Client: The site on this core-binding (CB) domain protein mixes greasy side chains with acidic and basic ones, across helices and loops. How does a nanobody cover the greasy parts while satisfying the polar groups beside them?

The target: MVASPFIEEIRRDMRLRGYAIKTEKTYLHWIRRYIYFIGRKHPADVPVERVTEYLTYLAAGRAVAVNTQKIVLNALSYLYSKFLGVALGDLNFSLATNTGSAFCWDKQSA

The starting nanobody: DVQLVESGGGLVQPGGSLRLSCAASESIISGGRMAWYRQGPGEQRELVAVIKGNGSTDYADSVKGRFTISRDNAKNMVYLLMSNLRPEDTAVYYCNRDGWGPWGQGTQVTVSS

A model of the two together, with the target as the first chain:
């Protein structure tokens, strides 16, 4: 599994920011899975474009529901923008695998 | 894996200053969050200062106003400027990226008259 100290630092940061425990568990779940997807590398050591690759993999490769894709995007946006201080930028990603419509990830205020 | 090496520690009188350095083996400093920690005798390691990829910083209350974390992306360096040092600042100081990977040897800071 991913090194526990890194996950614990993220958990601590989320608690200081006042995230609900359910949100904390959900975000950490998806952050762990993302880390596995990128080869167990530190998220700051890969291009932020790997976020789009992961979301595309979830949408097209695993047929994950749109609502789940939004949750994963929010978790990774927190990881990069809030925790690491790395701008995620405009992601050219579509959420509309089952409906045929497109959704461009918005640069959320965080 | 990226290796981090701490240096710049030493013996200093109360009220003195030191600048600690953290050298990275690869060009990772610009891409993320770096932090300084310290561990005093018989104590647990504690977070002292954080610098994020966007340059924002945060400090433990015990060092606010006295310590400054900074980075030089061109040199792959993170620094901790310690001013107005007190005996309670005596510790081994470590830099680390969020607990990822092994800890280095650290650098000893001793504040004693």

Consultant: Each mutation tests part of that problem against the incumbent, the best design so far. All structures and outcomes here are computed predictions, and none is measured. Numbering runs sequentially along each chain, without an antibody scheme.

Client: What does R33Q, in the binder's CDR1, do?

Consultant: It is predicted to impair binding severely. Arg33 lies against the target's Phe83 and Leu84 and hydrogen-bonds to the Phe83 backbone. With the shorter, neutral glutamine, the model cannot place the nanobody reliably, which suggests that arginine's reach or charge matters.

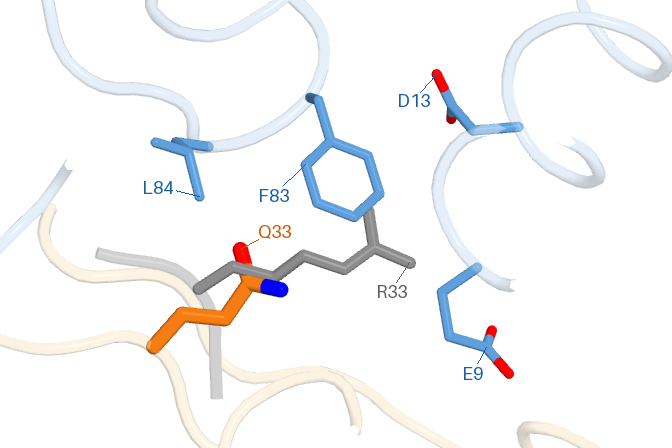
R33Q near the target's Glu9, Asp13, Phe83 and Leu84, with the old side chain gray, the new one orange and target residues blue. In every panel, a dashed line is a polar contact in that particular model; only those that persist from model to model count as bonds in the text.

Client: And N54L, in CDR2?

Consultant: Predicted binding is weaker. Leucine keeps asparagine's contact and backbone hydrogen bond with the target's Gly85, while the binder's Asp98 now sits near the like-charged Glu9. The local contacts don't explain the loss, though a greasy group may suit this loop poorly.

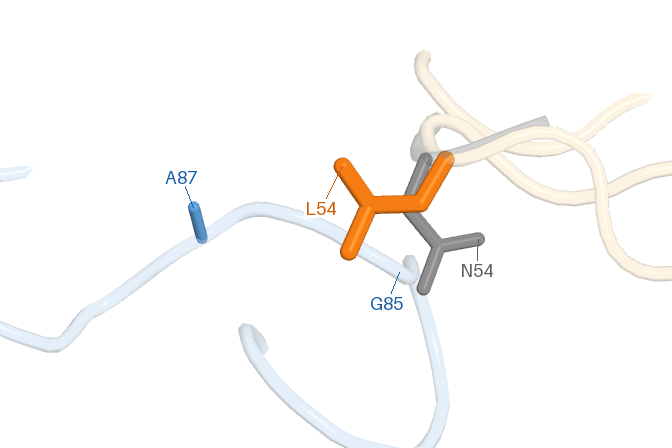
N54L with the target's Gly85 and Ala87.

Client: What about R33N?

Consultant: It scores far below the incumbent. Asparagine still bonds to the target's Phe83 backbone but loses arginine's packing against Phe83 and Leu84. CDR2 also loses its hydrogen bonds to the backbone of Lys82, Leu84 and Gly85. New contacts, from the binder's Lys52 to Asp13 and Trp103 to Pro5, do not compensate.

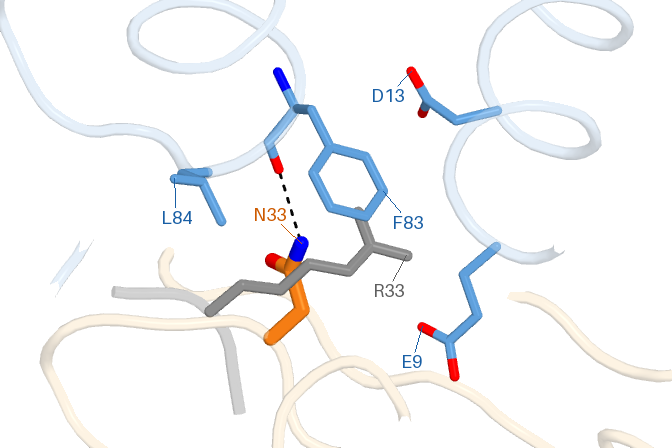
R33N with the target's Glu9, Asp13, Phe83 and Leu84.

Client: How does R33G fare?

Consultant: It is a much poorer predicted binder. Glycine makes no lasting contact, the nanobody shifts, and the same CDR2 hydrogen bonds disappear. I infer that Arg33 helps hold the neighbouring loop against the target.

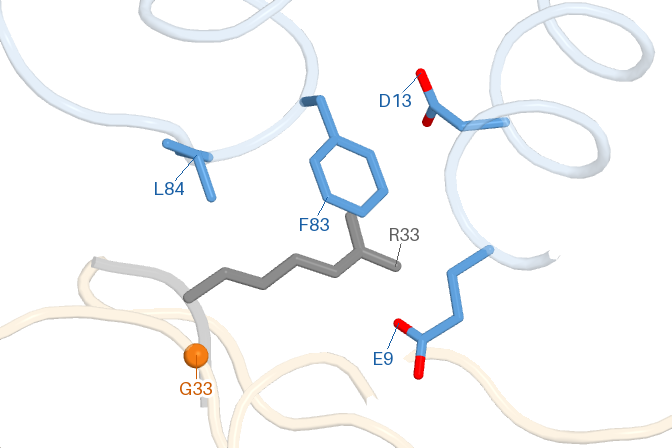
R33G with the target's Glu9, Asp13, Phe83 and Leu84.

Client: And an aromatic ring there, R33F?

Consultant: By the model, that mutant is far less likely to bind. No dependable placement emerges. A ring might seem a natural partner for the target's Phe83 and Leu84, but it lacks arginine's flexibility and polar tip, so hydrophobic bulk alone appears insufficient.

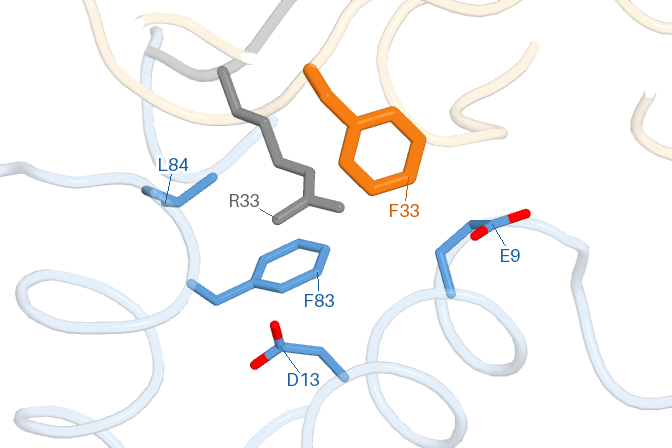
R33F with the target's Glu9, Asp13, Phe83 and Leu84.

Client: What happens with K52R, in CDR2?

Consultant: It is predicted to improve binding and becomes the incumbent. Lys52 bonds to the target's Lys82 backbone and sits near the like-charged Arg17. Arginine does both, and adds a salt bridge to Asp13 and contact with Leu84. Its broad guanidinium group probably serves the acid and the backbone together. The gain comes although the binder's Arg33 loses its bond to Phe83, and Trp100 its contact with Val2.

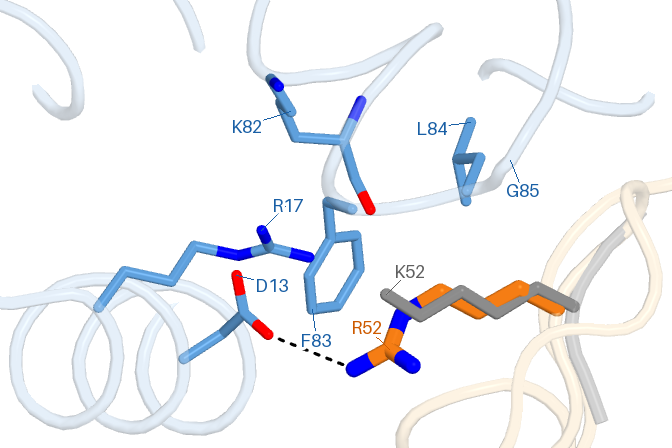
K52R with the target's Asp13, Arg17 and Lys82 through Gly85.

Client: What does G99E do in CDR3?

Consultant: Predicted binding is about the same, so glycine stays. Gly99 only grazes the target's Pro5. Glutamate rests against Pro5 and Glu9, bonds to Glu9 through its backbone, and forms a salt bridge with Arg12. However, both it and the binder's Asp98 now sit near Glu9's negative charge, which may cancel the benefit.

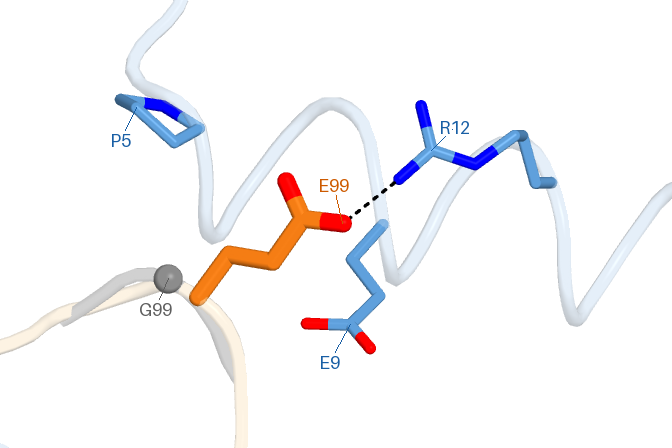
G99E with the target's Pro5, Glu9 and Arg12.

Client: And R97N, in the same loop?

Consultant: It scores far below the incumbent. Arg97 lies against the target's His42, hydrogen-bonds to it, and forms a salt bridge with Asp45. Asparagine leaves the docking uncertain, plausibly because it has neither the length nor the charge for that job.

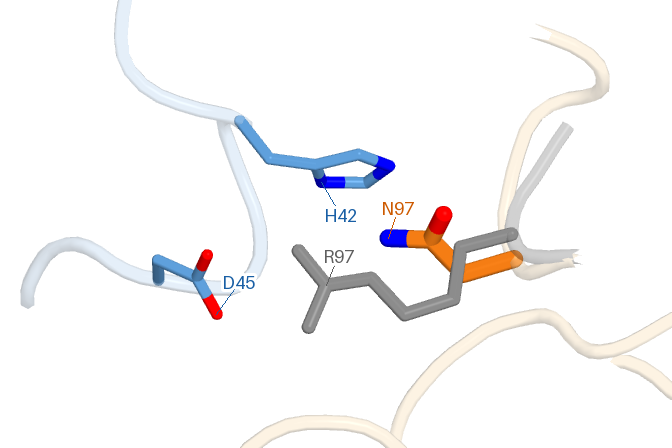
R97N laid onto the earlier design's pose, with the target's His42 and Asp45.

Client: What about N54D?

Consultant: The prediction hardly moves, and Asn54 is retained. Aspartate keeps the backbone hydrogen bond to the target's Gly85, though it no longer nestles against that residue. Taken with the leucine mutant, this suggests that a small polar side chain suits the position, neutral or acidic.

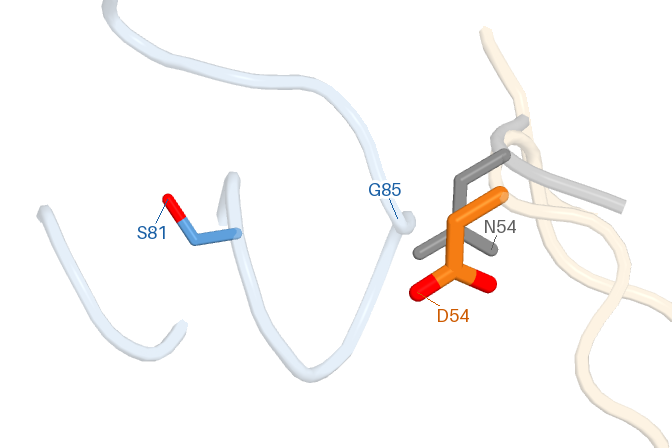
N54D with the target's Ser81 and Gly85.

Client: How does G101S, in CDR3, compare?

Consultant: It scores level with the incumbent and is not adopted. Neither glycine nor serine touches the target consistently. The binder's Asp98 trades a hydrogen bond to His42 for contact with Glu9, with no evident net effect.

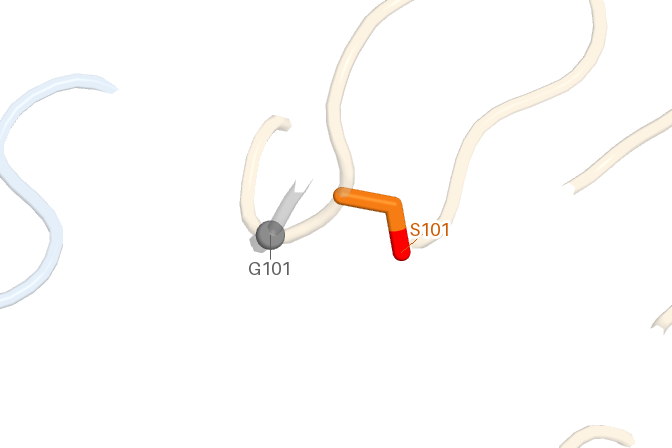
G101S, with no target residue close enough to draw.

Client: And G99S?

Consultant: Predicted binding is stronger, making K52R/G99S the incumbent. Where glycine merely brushes the target's Pro5, serine settles against it and hydrogen-bonds to Glu9 through both backbone and side chain. A small hydroxyl can engage that acid without glutamate's repulsion, which probably explains the difference. Elsewhere, the binder's Arg33 gains a backbone bond with Leu84 and Asp98 meets His42, while Arg52 loses contact with Leu84.

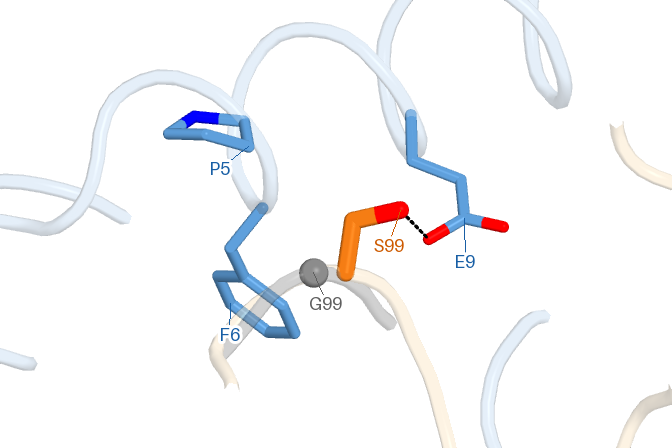
G99S with the target's Pro5, Phe6 and Glu9.

Client: What follows from S99F?

Consultant: It is predicted to impair binding greatly. Phenylalanine touches the target's Pro5 and Glu9 and keeps the backbone bond to Glu9, but the hydroxyl's bond is gone. Glycine also lacks a hydroxyl, so the size of the loss may reflect the added cost of a bulky, nonpolar ring against a carboxylate.

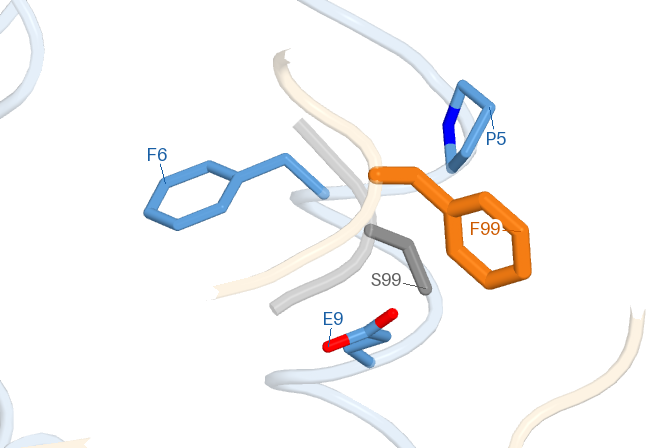
S99F with the target's Pro5, Phe6 and Glu9.

Client: What about R97P?

Consultant: This is a far poorer predicted binder, with no trustworthy docked arrangement. Proline cannot reproduce arginine's reach along the target's His42 or its salt bridge to Asp45, and its ring may also distort the base of CDR3.

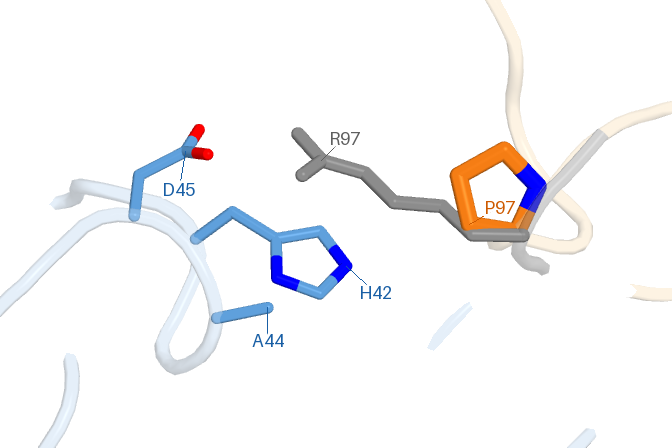
R97P laid onto the earlier design's pose, with the target's His42, Ala44 and Asp45.

Client: And R33Y?

Consultant: It scores below the incumbent, where Arg33 now forms a salt bridge with the target's Glu9. Tyrosine keeps the packing on Phe83 and Leu84 and the backbone bond with Leu84, but offers Glu9 a neutral hydrogen bond instead. New contacts from the binder's Leu47 to Arg12 and Arg52 to Phe83 don't make up the difference. The loss is milder than with earlier replacements, albeit in a different background, suggesting that length with a polar tip helps and positive charge helps further.

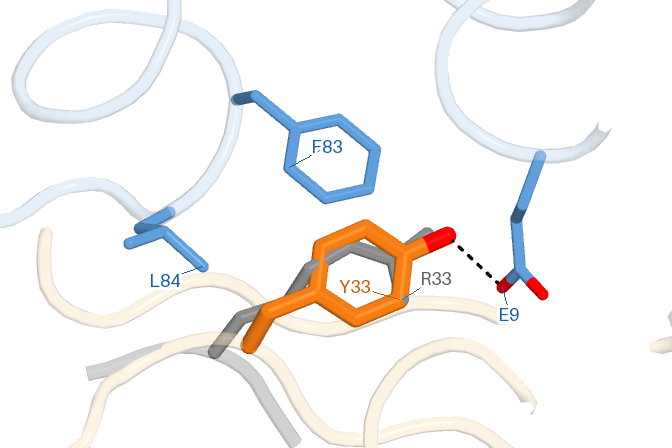
R33Y with the target's Glu9, Phe83 and Leu84.

Client: What does G31D do in CDR1?

Consultant: By the model, it is less likely to bind. Gly31 lightly touches the target's Ala44, Leu84 and Val86, whereas aspartate skims only Val86. Such faint contacts explain little. A charge may be unwelcome near these nonpolar residues, or the loop may need glycine's flexibility.

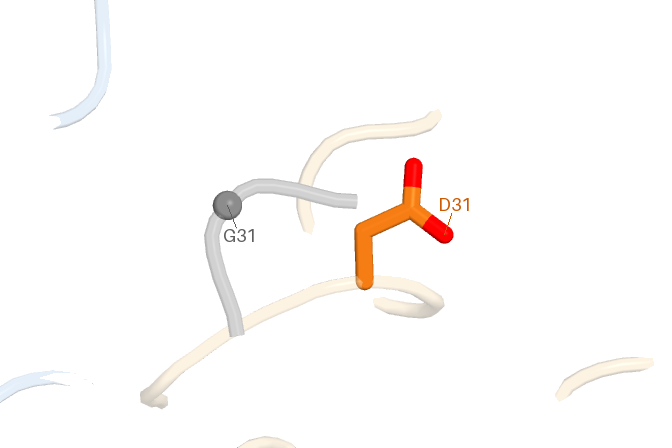
G31D, with the old binder laid onto the new pose and no target residue close enough to draw.

Client: How about reversing a charge with R52D?

Consultant: Predicted binding is weaker. Aspartate turns the like-charge encounter with the target's Arg17 into a salt bridge, but gives up Asp13 and the Lys82 backbone. The binder's Gly53 and Asn54 lose their backbone bonds to Leu84 and Gly85, and Trp100 loses contact with Ala3. Holding CDR2 in place seems to matter more than satisfying Arg17.

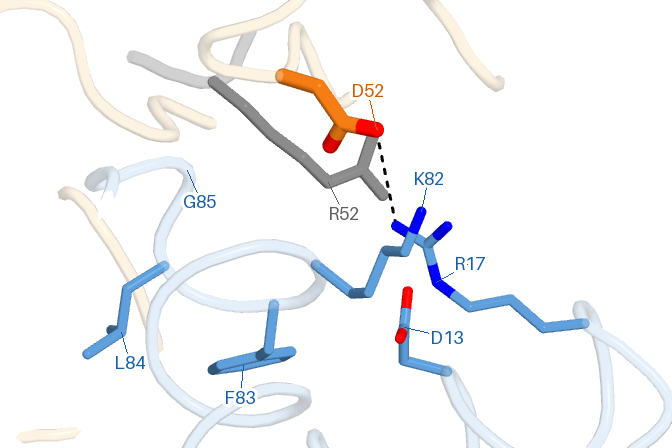
R52D with the target's Asp13, Arg17 and Lys82 through Gly85.

Client: And G101E?

Consultant: It leaves predicted binding essentially unchanged, so Gly101 remains. Glutamate, like glycine, finds no stable partner. Contacts elsewhere reshuffle: the binder's Arg52 gains Phe83 and Leu84, for example, while Arg33 loses its backbone bond with Leu84.

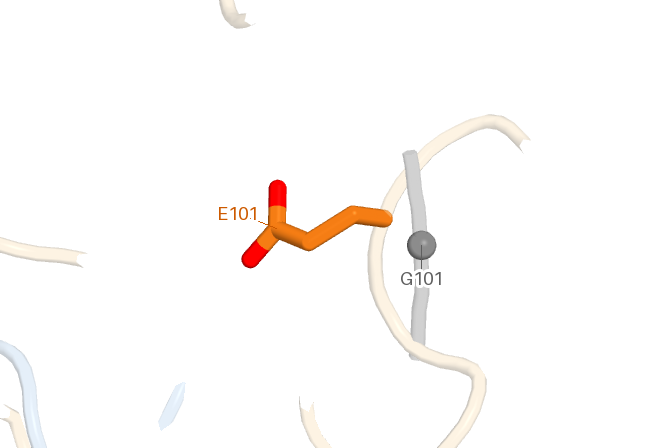
G101E, with no target residue close enough to draw.

Client: What does R97N do now that Ser99 is present?

Consultant: It again scores far below the incumbent. With arginine's contacts to the target's His42 and Asp45 removed, the model settles on no convincing complex. Ser99 apparently cannot make up for them.

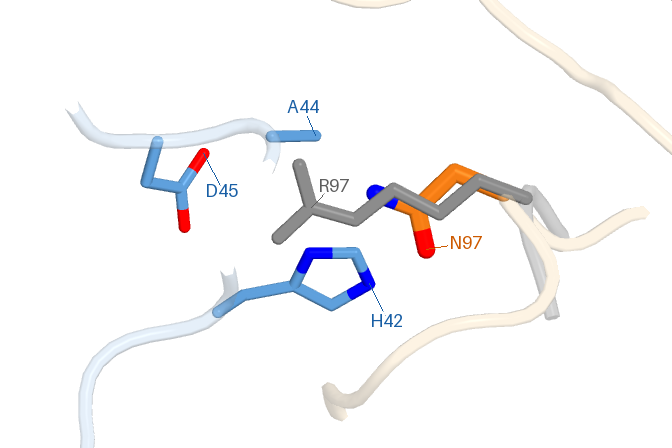
R97N laid onto the earlier design's pose, with the target's His42, Ala44 and Asp45.

Client: Which design comes out best overall?

Consultant: K52R/G99S, a far better predicted binder than the start, with a confidently modelled interface.

Its sequence: DVQLVESGGGLVQPGGSLRLSCAASESIISGGRMAWYRQGPGEQRELVAVIRGNGSTDYADSVKGRFTISRDNAKNMVYLLMSNLRPEDTAVYYCNRDSWGPWGQGTQVTVSS

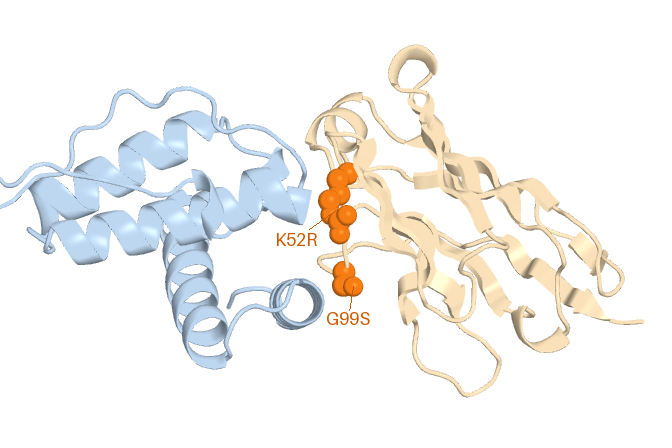
The whole final complex, with the target pale blue, the binder pale orange and the side chains changed by K52R/G99S as orange spheres.

Client: So what does this target want from a binder?

Consultant: The predictions favor long, positively charged side chains that reach its acids. Arg33 pairs with the target's Glu9 while covering Phe83 and Leu84, Arg52 links Asp13 to the Lys82 backbone, and Arg97 lies along His42 and pairs with Asp45. Binder position 99 does best with a small hydrogen-bond donor for Glu9.

The binder's Gly53 and Asn54 pair with the backbone of Leu84 and Gly85, and position 54 prefers a small polar residue. Trp100 contacts the target's Phe6, Ile35 and the loop around His42, Asp98 meets Phe6, His42 and Phe83, and framework Tyr37 bonds to Glu9, though no mutation tests these side chains. Position 101 tolerates serine or glutamate without benefit.

The predictions argue against replacing Arg33 or Arg97, against aspartate at 31 or 52, and against greasy bulk at 54 or 99. An added contact seems to pay only when its chemistry suits the neighbours and the surrounding backbone bonds survive.